Target, the DUF6985 domain-containing protein from Flavobacterium: MGHKFWGKVNENWIGFLSDVKFKTPYLKKEEIEIYLGRDTSIPSEQEMDDYEKTFRSFLDNIEVVISEIKKETFTRYKNIYAKYYEDFHRSGEKPLNLDTEDKHFEYVQDILYIRILKRNTLKILIRYDLDTEHGIEIKMKNNKIIAIGGIAA

Starting minibinder: MKVYVELEGRDREEKEKYIEEAREFLLRFFKGNPKKQKRVEKAFEDDSPDLLIRFSEDGSISFKFLDN

A model of the two together, with the target as the first chain:
């Protein structure tokens, strides 16, 4: 199927993959996959128009969005992972010394895909080098993080 | 192969035709975790361990290794 903005939209096991990819100067990874809607629901033309508005709003606010991701993932690191990675006696390894958002953000670069949902909502799935078993999934609504956690939940 | 797919809130297995693509994705997801990558490959090539892939109603995908 096709759309003026999204190009060819092809189904795979994850969902409905856009021809358009996400890239931004604030991330090292380019050509991040974008999935349109829920995994089993073929998006209508109106839904694809709405998803375009959501994505354009996300891009228009990308500096604020990236800043919020840096802040919230670093807060999560400090709360969950730092007691292990910053303590040689627990990890058996040299402390990572991740004491700023920017240092920690180097571990939050591998976005596997973005899923765009109804009502100005999207989900970002990240392969997280500091927790390769669970990763990080971020849910954003109106360009604000409303949930963050591992995907094995 | 004992890879099972569950759609949360729906008992349909619409993803069965794409299940081989799941192997490639899971190997990417578990990059840097050789133990988990090996378990994924065994689930797709051997009868053990079992693997459950769940699609949630809100658009998340999760994975659970069974009988381990």
């Amino acid at each position: 199927m096709g759309h003026k903005f999204w190009g060819k939209v092809n189904e795979n096991w994850i969902g409905f993959l856009s021809d358009v990819k996400f890239k931004t100067p604030y991330l090292k990874k380019e050509e991040i996959e974008i999935y349109l809607g829920r995994d089993t629901s073929i998006p209508s033309e109106q839904e694809m128009d709405d998803y375009e508005k959501t994505f354009r709003s996300f891009l228009d606010n990308i500096e604020v969005v990236i800043s919020e991701i840096k802040k919230e993932t670093f807060t999560r690191y400090k709360n969950i992972y730092a007691k292990y990675y910053e303590d040689f006696h627990r990890s058996g390894e040299k402390p990572l010394n991740l004491d700023t958002e920017d240092k920690h953000f180097e571990y939050v670069q591998d976005i596997l895909y973005i899923r765009i949902l109804k009502r100005n909502t999207l989900k970002i799935l990240i392969r997280y080098d500091l927790d390769t078993e669970h990763g990080i999934e971020i849910k954003m609504k109106n360009n604000k993080i409303i949930a963050i956690g591992g995907i094995a939940a | 192969m004992k890879v099972y797919v569950e759609l949360e809130g729906r008992d349909r297995e619409e993803k069965e035709k794409y299940i081989e693509e799941a192997r490639e994705f899971l190997l990417r997801f578990f990059k840097g975790n050789p133990k988990k990558q090996k378990r994924v490959e065994k689930a797709f090539e051997d009868d053990s361990p079992d693997l459950l892939i769940r699609f949630s109603e809100d658009g998340s995908i999760s994975f659970k290794f069974l009988d381990n």

All structures and outcomes here are model predictions, untested by experiment.

## Round 1

K36Y+D58H+F63K was predicted to impair binding severely. In the starting binder, Lys36 and Asp58 formed salt bridges with target Glu133 and Lys123, and Phe63 lay against target Trp13. The variant could not be placed reliably, perhaps because it gave up both charge pairs and an aromatic contact at once.

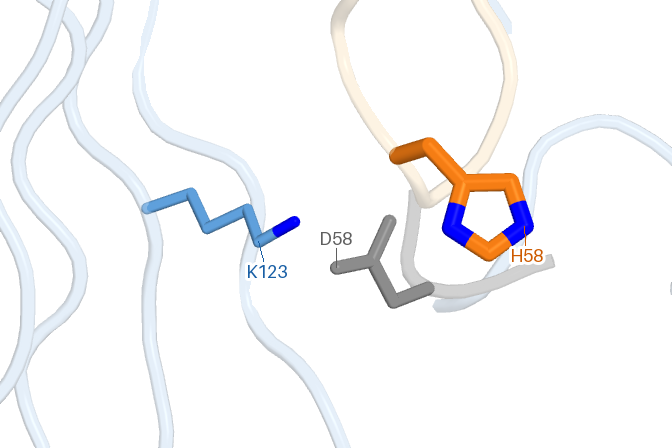
D58H near target Lys123, overlaid on the earlier pose, with the old side chain gray, the new one orange and target residues blue. Only one of the repeated predictions is pictured each time, with dashes for its possible hydrogen bonds; the text follows the consensus of the predictions, so the two can differ.

## Round 2

The predicted effect of K15Y+A22G+N33D was negative. Binder Lys15 had hydrogen-bonded to the backbone of target Trp13 and Asp39, whereas tyrosine found no lasting partner, a plausible cost. Gly22 only grazed target Trp13, where alanine had packed, and Asp33 kept the hydrogen bond to target Thr132.

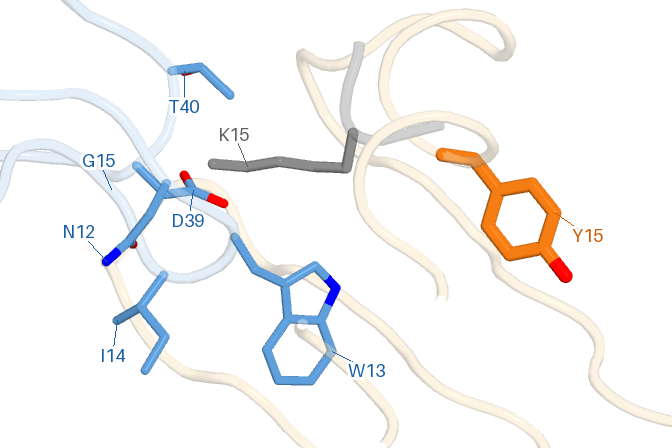
K15Y with target Trp13, Asp39 and their neighbors.

## Round 3

L7Q+G32T+D58E left predicted binding essentially unchanged, so the starting design remained the current lead. Gln7 traded packing on target Thr40 for a hydrogen bond to Asp39, and Thr32 bonded to target Arg127 and Asp129. Glu58 kept the salt bridge to target Lys123 and also reached Lys139. Losses elsewhere, including binder Lys31's backbone bond to target Arg127, may have offset these gains.

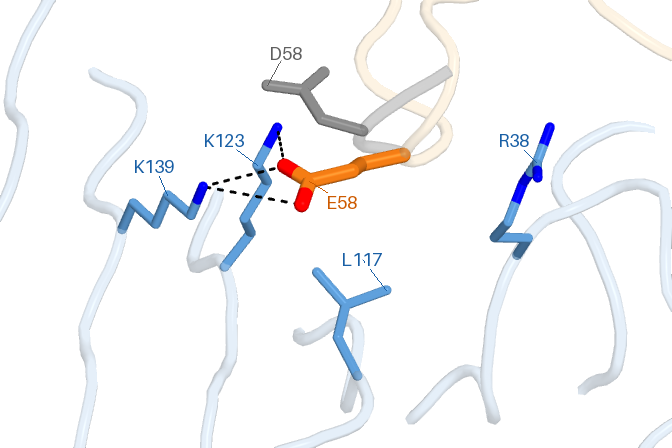
D58E with target Arg38, Leu117, Lys123 and Lys139.

## Round 4

N33L+G59D+I61W was predicted to weaken binding. Leu33 could not keep asparagine's hydrogen bond to target Thr132. Asp59 gained a salt bridge with target Arg38 but sat near the like-charged Asp39. Trp61 stayed on target Trp13, exchanging Ile14 for Ile151 and Tyr113. Charge repulsion or the extra bulk may have outweighed the new contacts.

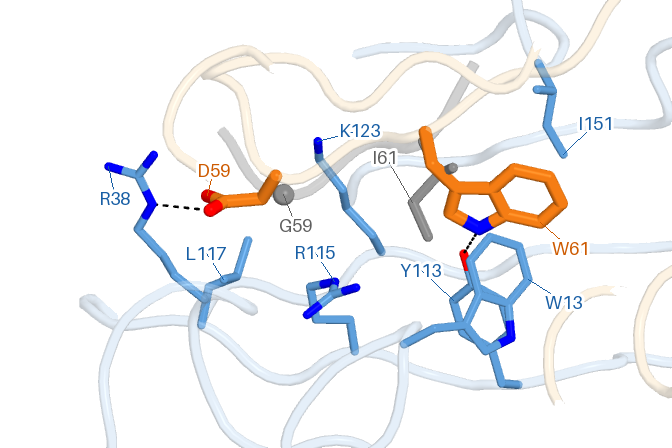
I61W and G59D with target residues including Trp13, Arg38, Tyr113 and Ile151.

## Round 5

With E14V+Y18F+K31G+S60Y, the binder was less likely to bind, by the model. Phe18 lacked the hydroxyl that had bonded to target Glu11, Gly31 lost its packing on target Arg127, and Tyr60 gave up serine's hydrogen bonds to target Lys123 and Glu137. Position 14 was marginal before and after. The pose shifted, possibly because these polar anchors were gone.

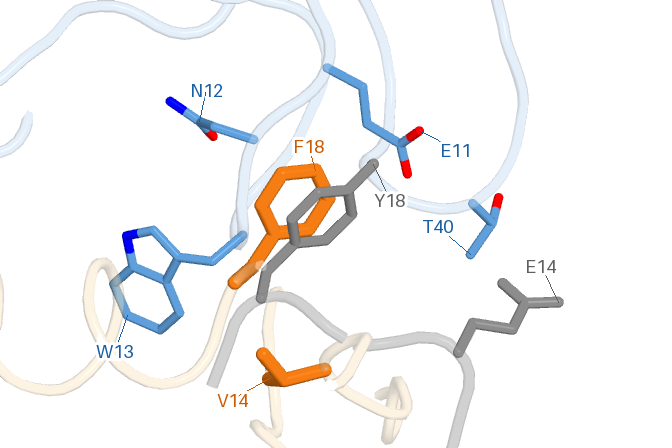
Y18F and E14V with target Glu11, Asn12, Trp13 and Thr40.

## Round 6

E21R+F29Y was predicted to improve binding and became the current lead. Arg21 still lay against target Trp13, and its reversed charge allowed a salt bridge with target Glu11, a likely benefit on this acidic patch. In a shifted pose, Tyr29 moved from target Leu112 toward Leu125 and Arg127, kept Ile151, and hydrogen-bonded to the backbone of Glu133 and Gly135. Binder Arg10 also paired with target Asp39.

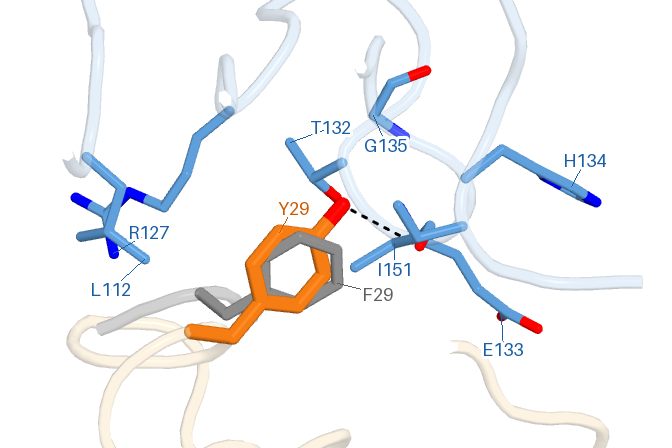
F29Y with target residues including Arg127, Glu133, Gly135 and Ile151.

## Round 7

R10L+E24R+R28S+F65L was predicted to diminish binding sharply. Binder Arg10 and Arg28 had formed salt bridges with target Asp39 and Glu33, and Arg28 had also covered Trp13 and Leu112. Glu24 had rested on target Trp13, while Phe65 contributed little contact. No dependable pose emerged, plausibly because neither leucine nor serine could replace an arginine's charge.

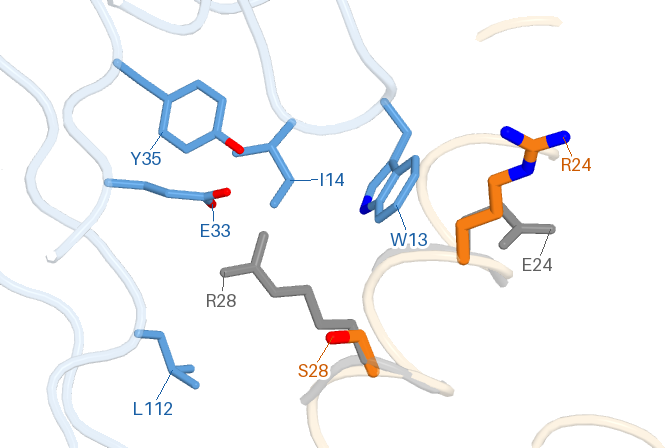
R28S and E24R with target Trp13, Ile14, Glu33, Tyr35 and Leu112.

## Round 8

For R10L+Y29M+I61V+F65W, the predicted effect was strongly negative, and the binder's placement was uncertain. Leu10 again removed the charge facing target Asp39, and Met29 removed the ring lying against target Leu125, Arg127 and Ile151. Either could explain the result, as binder positions 61 and 65 had only brushed the target.

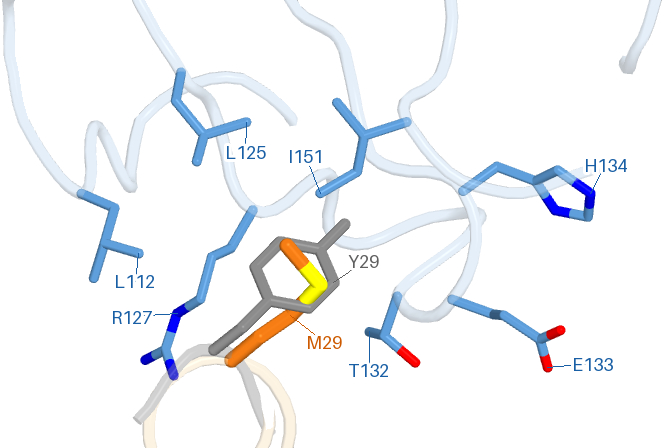
Y29M overlaid on the earlier pose, with target residues including Leu125, Arg127 and Ile151.

## Round 9

R21K+Y29F+K36Y was predicted to weaken binding greatly. Lys21 stayed on target Trp13 but lost the salt bridge to Glu11, perhaps lacking arginine's reach. Phe29 kept most of its packing without tyrosine's hydrogen bonds. Tyr36 replaced the salt bridge to target Glu133 with a hydrogen bond and packing.

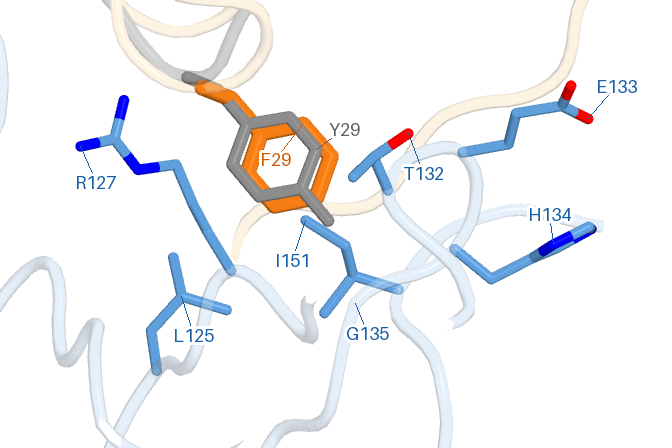
Y29F with target residues including Leu125, Arg127, Gly135 and Ile151.

## Round 10

A22G+Y29F+K36Y+I61V was predicted to strengthen binding and was carried forward as the current lead. Phe29 packed against target Leu125, Arg127, Gly135 and Ile151 and kept its backbone bond to Arg127, while Tyr36 again bonded to target Glu133. Positions 22 and 61 had little or no target contact before or after. Since Y29F and K36Y also appeared in round 9, R21K was probably that round's liability, although the variants differed at 22 and 61 too.

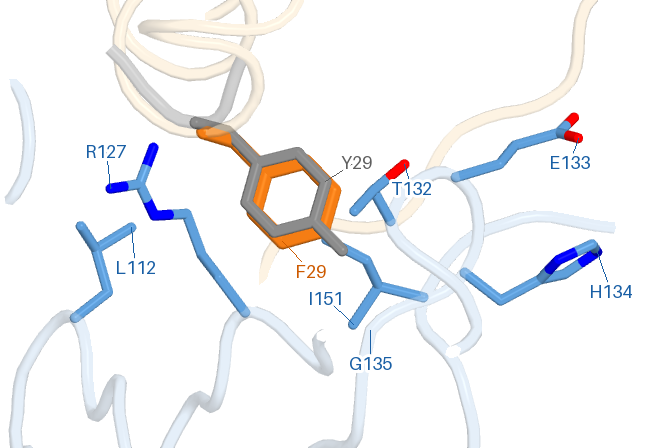
Y29F with target residues including Leu112, Arg127, Glu133 and Ile151.

## Round 11

E45S+D50G+S62Q was predicted to boost binding, making it the current lead. Gln62 packed on target Ile151 as serine had, and binder loop positions 45 and 50 never engaged the target steadily. The contacts did not explain the gain, though removing acidic residues might have helped against the target's acidic patches.

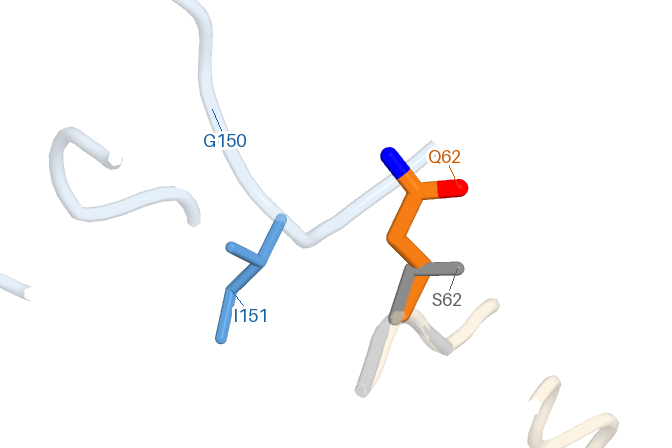
S62Q with target Gly150 and Ile151.

## Round 12

Y18F+K31A+V61I+Q62S made the design less likely to bind, by the model. Phe18 settled closer to target Asp39, while the other mutated positions kept their contacts. Elsewhere, binder Arg21 lost a salt bridge it had formed with target Asp39, and Asp58 lost its packing on target Leu117 and Lys123. These indirect changes may account for the decline.

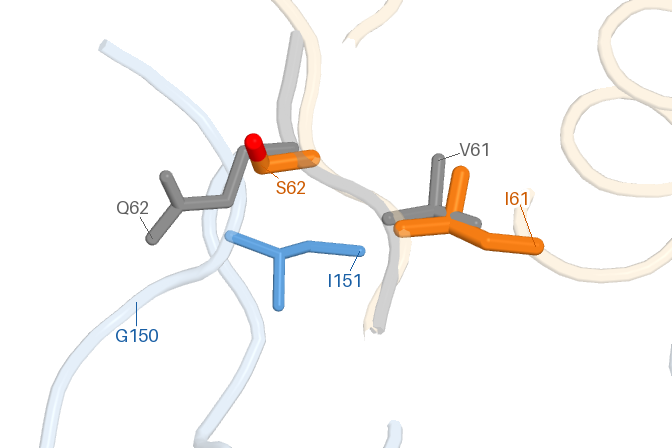
Q62S and V61I with target Gly150 and Ile151.

## Round 13

R21Q+E57I+F63V was predicted to impair binding heavily. Neutral Gln21 lost the salt bridges to target Glu11 and Asp39, and Ile57 lost the one to target Arg38. Phe63 had packed on target Ile151 and Ala152 and made backbone hydrogen bonds with Ile151 and Ala153, but valine scarcely reached them. The pose shifted, probably because separate anchors failed together.

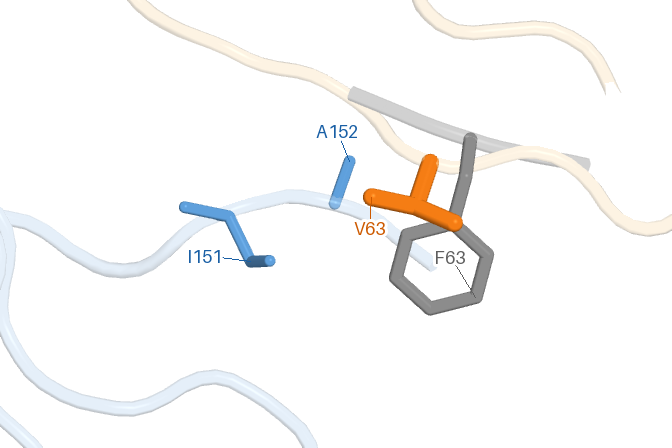
F63V with target Ile151 and Ala152, the old binder overlaid on the new pose.

## Round 14

The predicted effect of R21K+F29R+F30Y was strongly negative, with no trustworthy pose. Lysine again displaced the arginine that paired with target Glu11. Arg29 put a positive charge where a ring had lain against target Leu125, Ile151 and the positive Arg127, likely a poor match. The effect of adding a hydroxyl to Phe30, which had packed on target Glu133, was unclear.

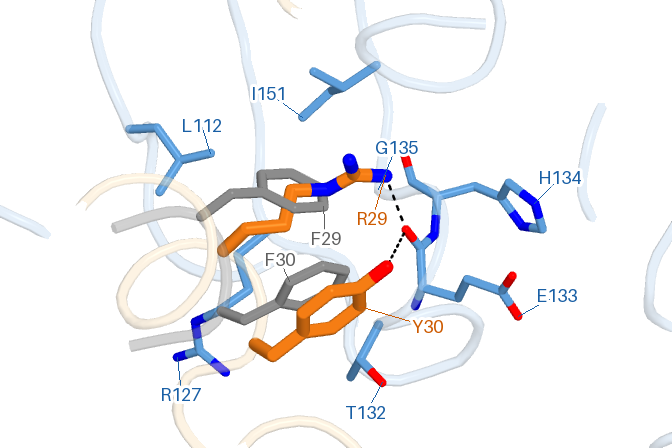
F29R and F30Y with target residues including Arg127, Glu133 and Ile151.

## Round 15

R23L+D58S+V61L+Q62Y was predicted to diminish binding drastically, leaving the complex poorly defined. Ser58 lacked the charge to pair with target Lys123, a likely cost given that glutamate had been tolerated there. Leu61 and Tyr62 added bulk near target Ile151, while Arg23 had made no lasting target contact.

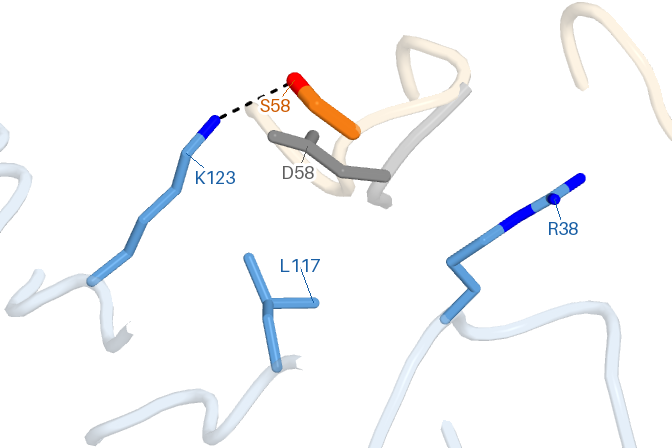
D58S with target Arg38, Leu117 and Lys123.

## Round 16

With F30D+Y36E+F63W, the binder was far less likely to bind, by the model, and had no reliable pose. Binder Phe30 and Tyr36 had both rested on target Glu133, so acids in their place probably repelled it. Trp63 may also have been too large for the site at target Ile151 and Ala152.

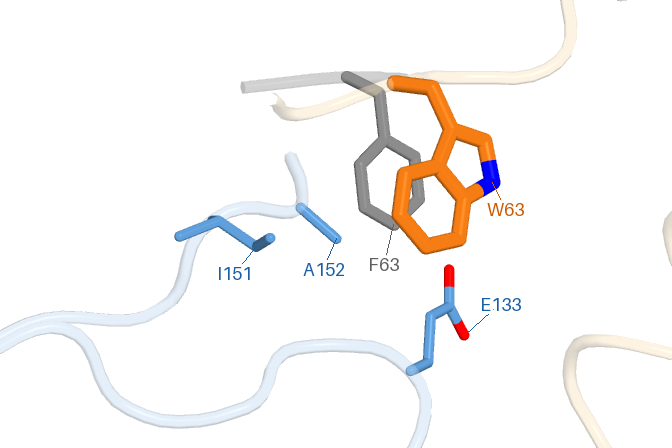
F63W overlaid on the earlier pose, with target Glu133, Ile151 and Ala152.

## The design and its interface

The round 11 design was the best overall, with a confidently modelled interface and far better predicted binding than the start. It carried E21R+A22G+K36Y+E45S+D50G+I61V+S62Q, with position 29 back at phenylalanine.

Final sequence: MKVYVELEGRDREEKEKYIERGREFLLRFFKGNPKYQKRVEKAFSDDSPGLLIRFSEDGSVQFKFLDN

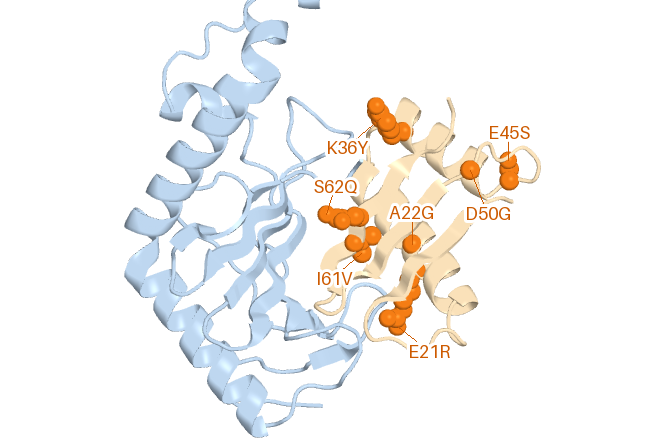
The final complex, with the target pale blue, the binder pale orange and side chains that differ from the start as orange spheres.

No mutation was tested alone, so these preferences are inferred. The predictions favored arginine at binder positions 10, 21 and 28, facing target Asp39, Glu11 and Glu33, with Arg21 and Arg28 also covering Trp13. They favored acids at binder 57 and 58, opposite target Arg38 and Lys123, and a small hydrogen-bonding residue at 60.

Aromatic rings carried much of the modelled packing: binder Phe25 on target Trp13 and Tyr113, phenylalanine or tyrosine at 29 on Leu125 and Ile151, Phe30 and Tyr36 on Glu133, and Phe63 along Ile151 and Ala152. The predictions argued against replacing Arg21, even with lysine, removing the charge at 10 or 58, placing acids beside target Glu133, losing the ring at 29, or changing Phe63.